# Editing a minibinder against SsrA-binding protein

The target, SsrA-binding protein from a candidate-phyla bacterium: MPVIAENRKAYHEYFVEEELEAGIKLLGHEVKACKTQGASLVGSHVRVFKDEAYVLGMKIPVFAKAGNVTSYDQERTRKLLMRRGEINTIIGALSRKGFTAVPLKLYTDRDLIKIKIGIVRGKKEYDKREELKKREQLREIQREAKG

The starting binder, a 68-residue miniprotein: EEEENEGELSDAEELQLWNEVLADELEMRGLADSPIGKKVRAAAKTGDPAEARAAFKEIREYLRKQEQ

Predicted starting complex, target first:
């Protein structure tokens, strides 16, 4: 399945707790741009409003050279096509401290453009907890070895 | 007549979502009480969508540069 864009920074900054697949409502020229030029997921986010999911800040370049960047917002907000249960999962995740939802990958599947969404948790808080846990385990191992 | 499709966000609704995103992002970075955090809150209060959009875009570009 051809990958159009990948959010590599997200994998560096977050732990991915859950992944969801969604469709995305695009303009005709945006579909062409994604398939021929690519897109950017840097700085993009997923939010829910009135029980609908949206991706914010995803950048799709102008396909036709005649287009005006200021008249076409390359970073316009776009609606995601998801089942209600999946939208509810995102709502639940966004209500928890330290969790957020971000796009991880934009790709084609049988000529349809789809987006993989990650429910993610901040890596700094996880690293602190894992480091403390490792220290506790190491102390226990050392105590037993010396005992 | 064609601007009000079902499922479409108004300018105000989109700006509300951006306000939420930026507030959360700054909180996660420890910048909620910084000058940038104050700028996000001020932009949310302008009542002028063009001013708010411009301010939010400036903040987004600042944050992108910090990630590079």
């Amino acid at each position: 399945m051809p990958v159009i864009a990948e959010n590599r920074k997200a994998y560096h900054e977050y732990f991915v707790e859950e992944e969801l697949e969604a469709g995305i409502k695009l303009l005709g020229h945006e579909v062409k741009a994604c398939k021929t030029q690519g897109a950017s997921l840097v700085g993009s986010h997923v939010r829910v409003f009135k029980d609908e999911a949206y991706v914010l800040g995803m950048k799709i370049p102008v396909f036709a050279k005649a287009g005006n960047v200021t008249s076409y917002d390359q970073e316009r907000t776009r609606k995601l096509l998801m089942r209600r249960g999946e939208i509810n999962t995102i709502i639940g995740a966004l209500s928890r401290k330290g969790f957020t939802a971000v796009p991880l990958k934009l790709y084609t599947d049988r000529d349809l453009i789809k987006i993989k969404i990650g429910i993610v948790r901040g890596k700094k808080e996880y690293d602190k907890r894992e480091e403390l846990k490792k220290r506790e385990q190491l102390r226990e191992i050392q105590r037993e070895a010396k005992g | 007549e064609e601007e009000e499709n079902e499922g479409e966000l108004s300018d105000a609704e989109e700006l509300q979502l951006w306000n939420e995103v930026l507030a959360d992002e700054l909180e996660m970075r420890g910048l909620a009480d910084s000058p940038i955090g104050k700028k996000v809150r001020a932009a949310a209060k302008t009542g002028d969508p063009a001013e708010a959009r411009a301010a939010f875009k400036e903040i987004r570009e600042y944050l992108r540069k910090q990630e590079q």

The site is a patch of target strands bearing Y14, H45, R47, F49, Y54 and L56, bordered by loops that include D73, E75, T77 and K97. The binder lays its first helix across these strands, with help from the preceding loop and from helix 3.

All structures and binding effects here are computed, and none has been measured. Each round edits the parent, the best design so far, and the edits are carried forward only if they improve on it.

Round 1. What does E14Y/M28H do, putting rings at two spots along helix 1? Result: it is predicted to be deleterious. Binder E14 hydrogen-bonds to target T77, which the tyrosine only grazes. Binder M28 rests against target Y14, while the shorter, more polar histidine finds no lasting partner. The binder also moves, and its L17 leaves target L56. Either edit could be responsible.

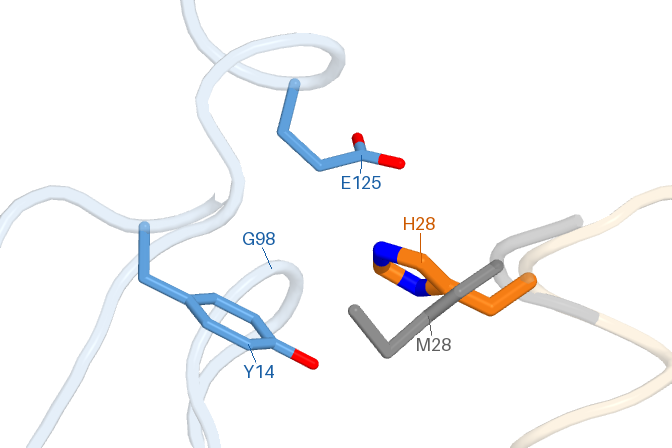
M28H near target Y14, G98 and E125, with the old side chain gray, the new one orange and target residues blue. Dashes in these pictures mark polar contacts in a single prediction; the description keeps to bonds found in a majority of the models.

Round 2. How does L9R/L17A fare, exchanging a loop leucine for arginine and a helix 1 leucine for alanine? Result: computed binding goes down sharply. In the parent, L9 lies against target F49 and Y54, and L17 against target R47, F49 and L56. The variant cannot be placed with confidence, so its contacts are unknown. Adding a charge and removing bulk probably spoils the hydrophobic cover over F49.

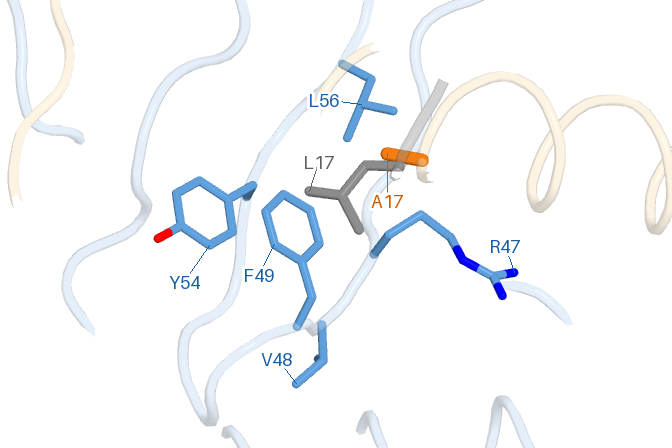
L17A with target R47, F49, Y54 and L56.

Round 3. What follows from Q16F/W18K, which adds one aromatic to helix 1 and removes another? Result: computed binding goes down. Binder W18 covers target L56 and G57. In a shifted pose, lysine keeps L56 and forms a salt bridge with target D73, but loses G57. The new charge pair seems a poor substitute for a broad ring. Binder Q16 only brushes target F49, and phenylalanine holds no contact there.

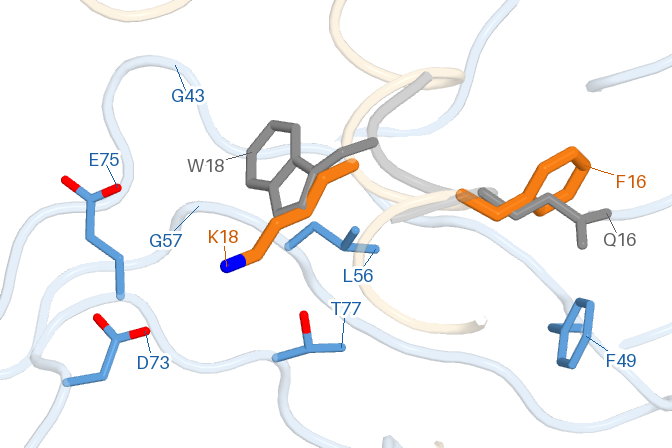
Q16F/W18K with target F49, L56, G57 and D73.

Round 4. What about L15K/W18Y, which keeps an aromatic at position 18? Result: the pair is predicted to be strongly deleterious. No reliable binding arrangement emerges. Binder L15 has no regular partner on the target, so suspicion falls on losing the tryptophan over target L56 and G57, though the lysine could also affect the binder's own fold.

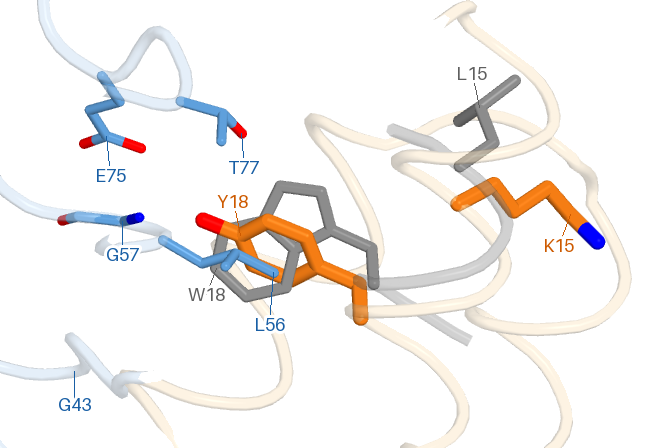
L15K/W18Y with target G43, L56, G57 and T77.

Round 5. What happens when E13D/E14Y changes neighboring glutamates early in helix 1? Result: the prediction is for weaker binding. The shorter aspartate still touches target F49 but gives up the salt bridge that binder E13 makes with target K50. Tyrosine again forfeits the hydrogen bond to target T77. As the binder shifts, its L9 leaves target Y54 and its L17 leaves target L56. That last loss accompanies both E14Y variants, hinting that the ring unsettles the helix.

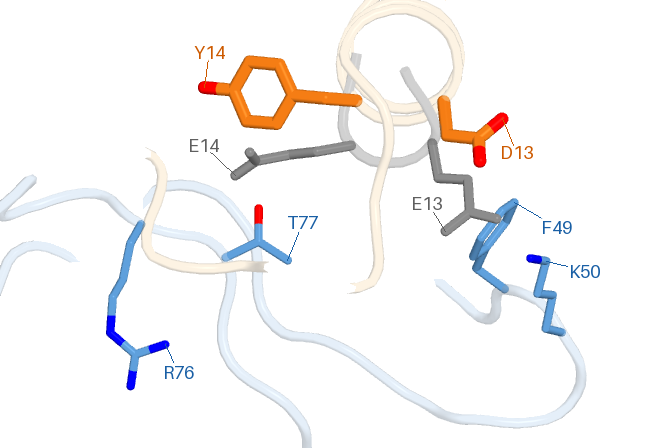
E13D/E14Y with target F49, K50, R76 and T77.

Round 6. How does E25Q/M28I fare, with an amide and a branched side chain late in helix 1? Result: it is predicted to be beneficial, and becomes the parent. Binder E25 hydrogen-bonds to target H45; glutamine instead leans on H45 and hydrogen-bonds to target Y14. Position 28 leaves Y14, with isoleucine settling against target G98 and T100, where glycine's lack of a side chain may allow a close fit. In the adjusted pose, binder W18 also reaches target H45 and binder E20 lies along target R47. The edits share the credit.

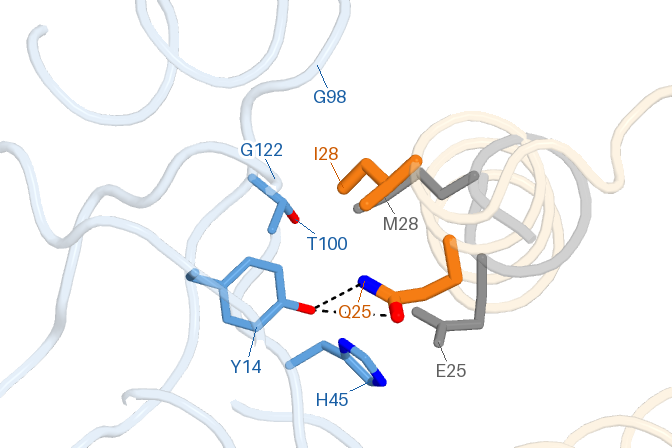
E25Q/M28I with target Y14, H45, G98, T100 and G122.

Round 7. What does Q16E/W18Y do in helix 1 of this new parent? Result: computed binding falls steeply. Binder W18 spans target H45, L56 and G57, whereas the smaller tyrosine keeps only L56. Position 16 goes from no lasting contact to skimming target F49, and binder E20 stops lying along target R47. In helix 3, R53 gains a salt bridge to target D73 and R60 meets target G43, apparently without making up the loss.

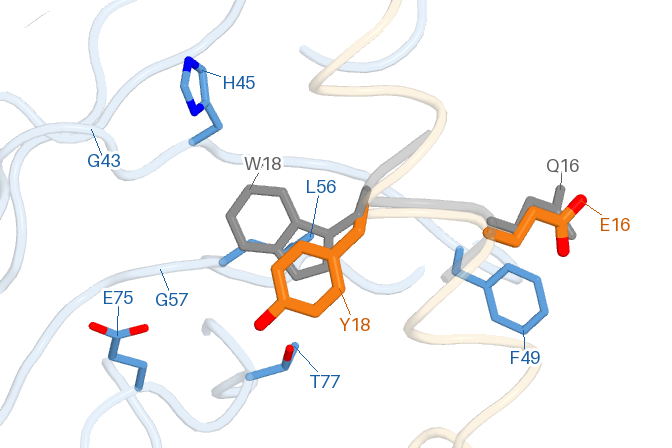
Q16E/W18Y with target H45, F49, L56 and G57.

Round 8. And W18Y/E27Q, which pairs the same ring swap with removing a charge from helix 1? Result: a large drop in binding is predicted. Tyrosine again retains only target L56. Binder E27 lies against target K97 and forms a salt bridge with it, while neutral glutamine hardly reaches it. The binder moves, and its E20 loses its close fit against target R47. Both edits remove interactions, so both may contribute.

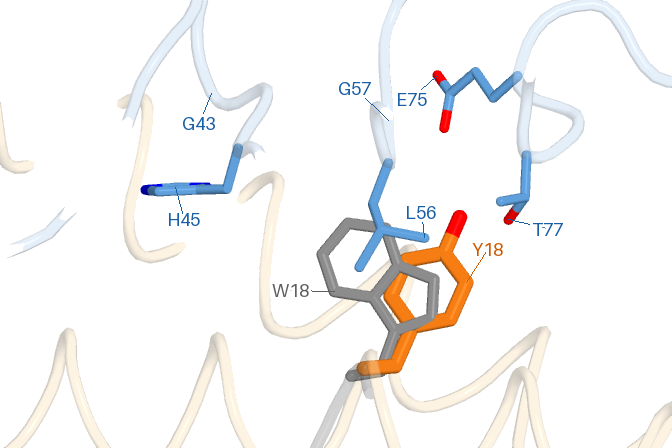
W18Y with target H45, L56 and G57.

Round 9. What comes of V21P/E67K, a proline in helix 1 and a charge reversal at the end of helix 3? Result: it is predicted to be strongly deleterious. Binder V21 nestles against target H45 and R47, while binder E67 only brushes target K9 and V42. The variant has no trustworthy placement. Proline is the likelier cause, since it lacks the backbone NH needed for helical hydrogen bonding and sits mid-interface.

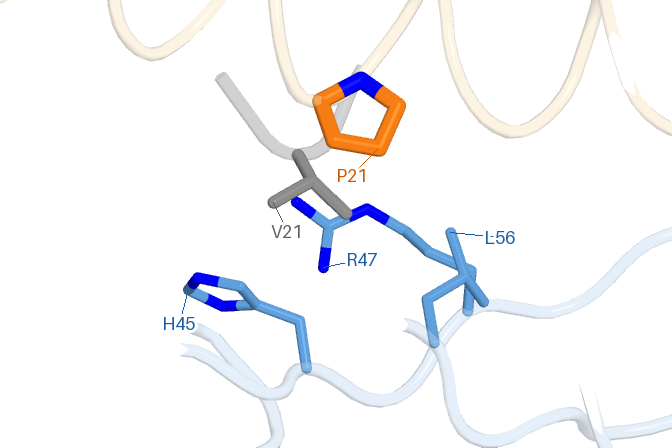
V21P with target H45, R47 and L56.

Round 10. What does R60M/Q66L do, making two helix 3 positions hydrophobic? Result: computed binding goes up, and this design becomes the parent. Neither new side chain keeps contact with the target, and binder R60's salt bridge to target E75 disappears. The binder resettles, losing the backbone hydrogen bond from its G7 to target Y54. Meanwhile its R53 gains a salt bridge to target D73, lies against E75 and hydrogen-bonds to that residue's backbone. The benefit may be indirect, with R53 better placed on this acidic loop, and cannot be assigned to either edit.

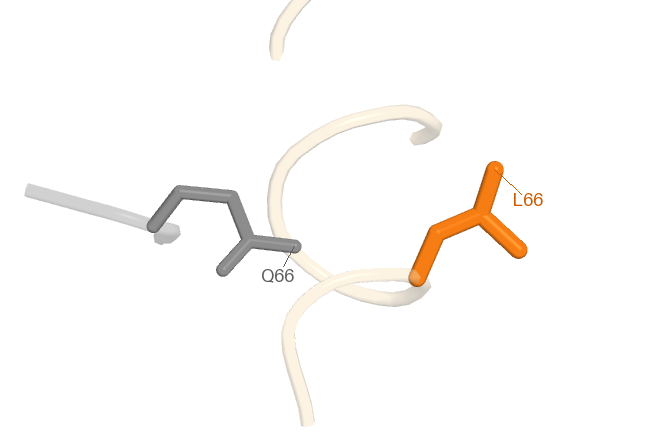
Q66L, with the old binder laid onto the new pose and no target residue near enough to draw.

Round 11. How does G7A/R29F fare, changing the opening loop and the far end of helix 1? Result: computed binding goes down a long way. Neither original residue has a lasting target contact. Alanine adds none, and phenylalanine only skims target Y14 and D127. The binder shifts, though: its W18 leaves target H45, its R53 loses the packing and backbone hydrogen bond at target E75, and its E67 approaches the like-charged target E13. The damage appears to come through repositioning.

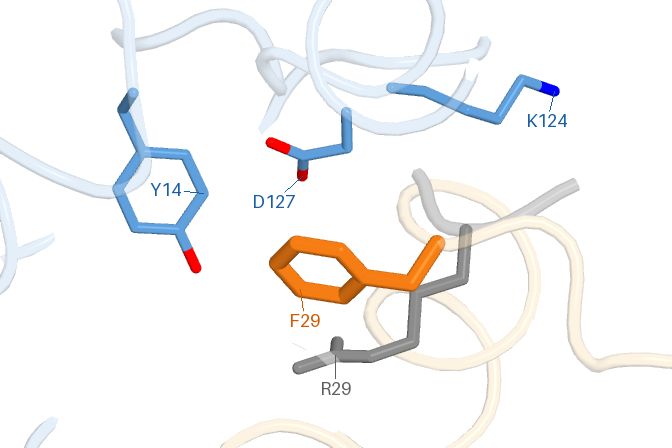
R29F with target Y14, K124 and D127.

Round 12. What about V21I/R64S, enlarging a helix 1 residue and shortening one in helix 3? Result: the pair is predicted to be deleterious. Isoleucine keeps valine's contacts with target H45 and R47 and adds target L56, but the binder moves and its W18 loses H45. The extra carbon may crowd the tryptophan on the neighboring turn. Position 64 stays clear of the target with either residue.

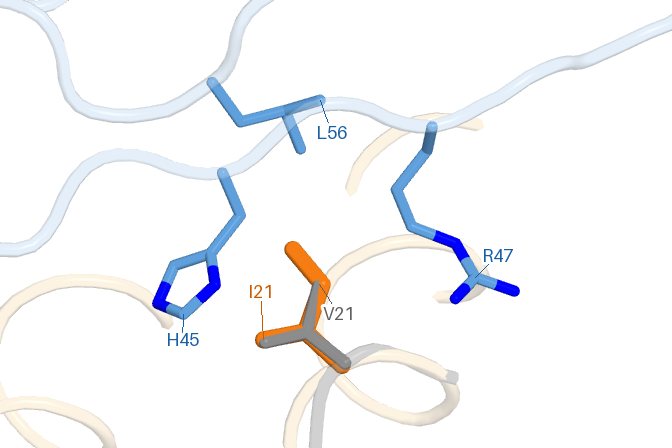
V21I with target H45, R47 and L56.

Round 13. What is the effect of A50K/L63I, in the loop before helix 3 and in that helix? Result: computed binding goes down. Binder A50 has no regular partner, and the longer lysine reaches target D73, though without a salt bridge. Position 63 remains off the interface. The pose changes and binder W18 again comes away from target H45, which may cost more than the new contact supplies.

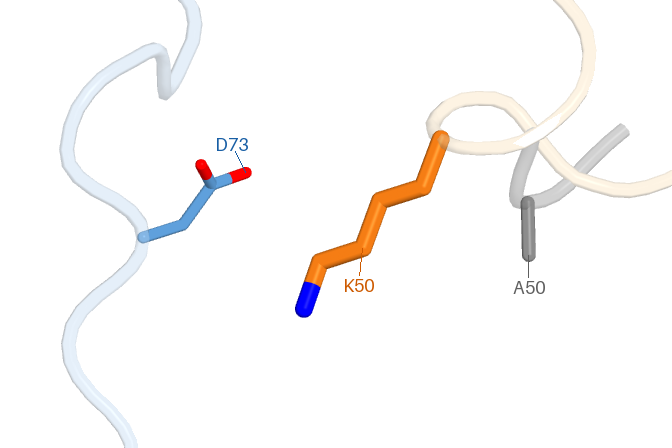
A50K by target D73, with the old binder laid onto the new pose.

Round 14. How does E20K/Q25L fare, with a charge reversal and a hydrophobic swap in helix 1? Result: binding is predicted to be much weaker. Binder E20 forms a salt bridge with target R47, and binder Q25 hydrogen-bonds to target Y14 while resting on target H45. The variant's position is too uncertain to read contacts from, but lysine would be expected to repel R47, and leucine cannot make the side-chain hydrogen bond.

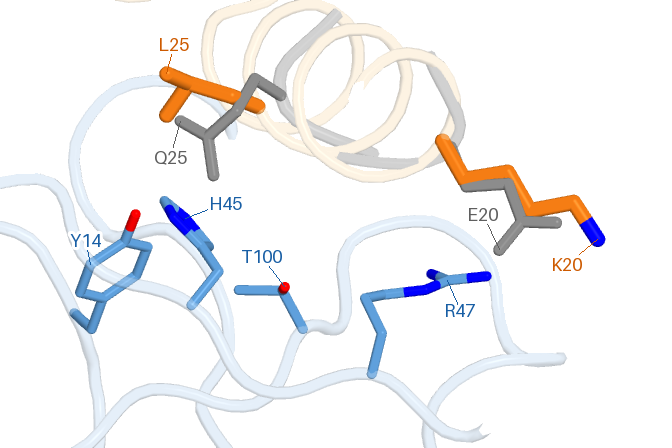
E20K/Q25L with target Y14, H45, R47 and T100.

Round 15. What happens with L9G/W18N, which shrinks a loop residue and a helix 1 residue? Result: the computed effect is strongly deleterious. No dependable complex is predicted. Glycine has no side chain to replace binder L9 against target F49 and Y54, and small, polar asparagine is unlikely to span target H45, L56 and G57 as tryptophan does. Much of the hydrophobic footprint probably goes at once.

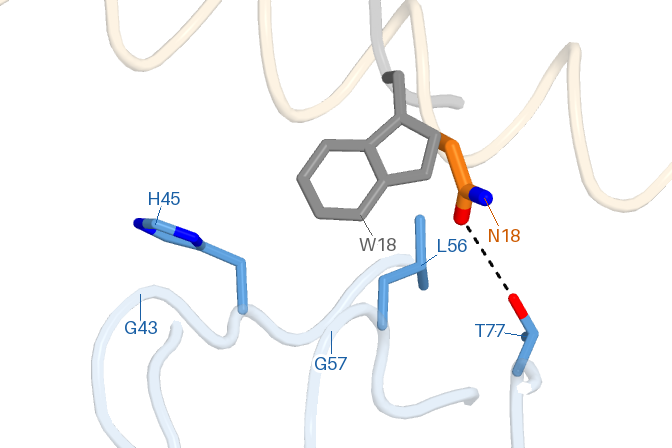
W18N with target H45, L56 and G57.

Round 16. What does E14A/D24E do, trimming one acidic residue in helix 1 and lengthening another? Result: predicted binding drops substantially. Glutamate keeps binder D24's salt bridge to target R47 and adds packing and a hydrogen bond at target T100. Alanine, however, cannot hydrogen-bond to target T77. The binder shifts, and its E20 no longer lies along R47, its R53 loses the salt bridge to target E75, and its F56 leaves target H45. These losses seem to outweigh the local gain.

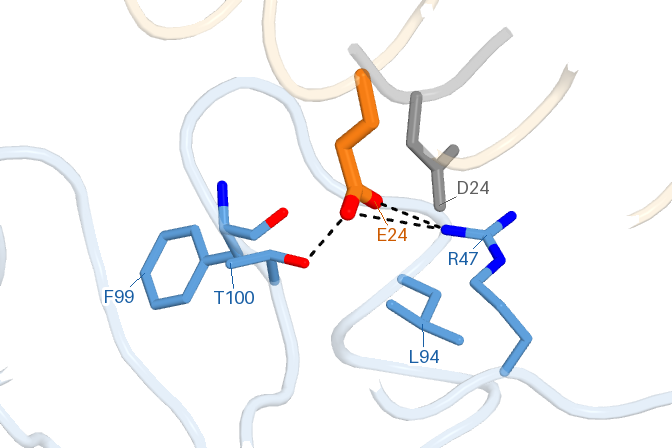
D24E with target R47, L94, F99 and T100.

Round 17. How does L9I/R53K fare, with conservative swaps in the opening loop and helix 3? Result: it is predicted to be strongly deleterious. Isoleucine keeps leucine's contacts with target F49 and Y54 and adds target T77. Lysine keeps none of binder R53's links to target D73 and E75, and binder F56 leaves target H45 as the pose changes. Arginine's broad guanidinium group can engage several acceptors at once, which lysine's single amine may struggle to match.

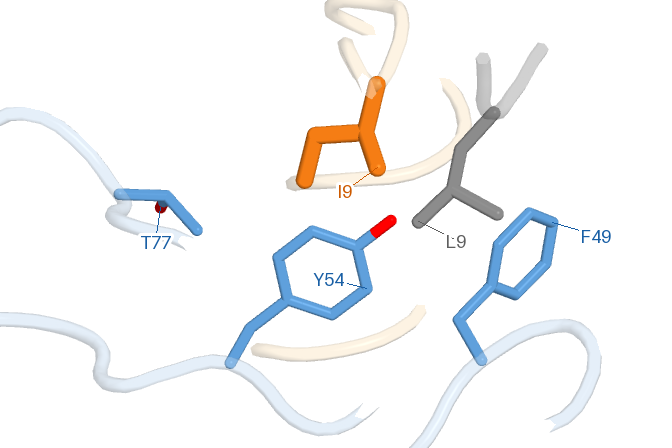
L9I with target F49, Y54 and T77, the old binder laid onto the new pose.

Round 18. What about W18Y/R53K, combining swaps in helices 1 and 3? Result: computed binding goes down. Tyrosine holds target L56 but lets go of H45 and G57. Lysine this time keeps a salt bridge to target D73, yet again loses target E75. The binder moves, and its F56 parts from H45. Each replacement keeps the chemical class but seems to do only part of the job.

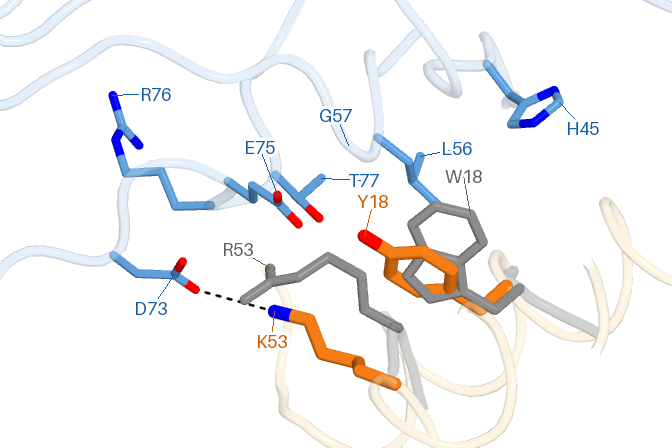
W18Y/R53K with target H45, L56, G57, D73 and E75.

The best design overall comes from round 10 and carries E25Q/M28I/R60M/Q66L. Its predicted binding is far better than that of the start, and its interface is modelled with confidence.

The final sequence: EEEENEGELSDAEELQLWNEVLADQLEIRGLADSPIGKKVRAAAKTGDPAEARAAFKEIMEYLRKLEQ

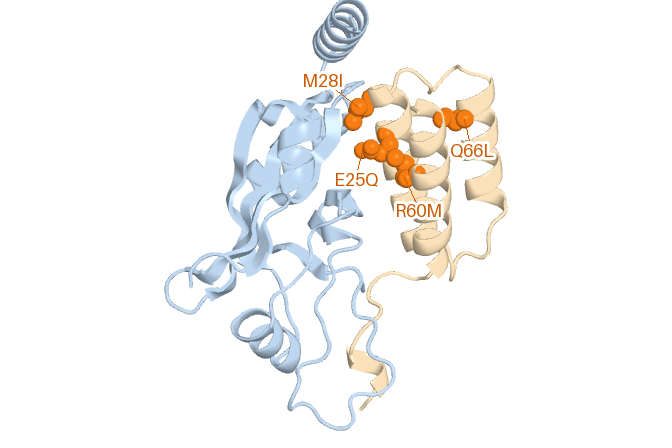
The final complex, with the target pale blue, the binder pale orange and the side chains that differ from the start as orange spheres.

What does this target want? Because edits come in pairs, preferences at single positions are inferences. The predictions favor a hydrophobic strip across the target's strands: binder L9 and L17 around target F49, a compact V21 against target H45 and R47, and tryptophan at position 18 spanning target H45, L56 and G57. Binder F56 also covers H45. Farther along helix 1, they favor Q25 together with I28, the amide bonding to target Y14 and the branched side chain fitting against target G98, T100 and G122.

Around that strip, the predictions favor complementary polar groups: binder E14 for target T77, acidic E20 and D24 for target R47, and E27 beside target K97. The target's acidic D73 and E75 suit arginine at binder position 53, with binder K57 also pairing with E75.

They argue against smaller residues at position 18, lysine at 53, proline within helix 1 and positive charge facing target R47. An added contact is not enough to raise predicted binding, especially when the binder shifts and its W18 or F56 comes away from target H45.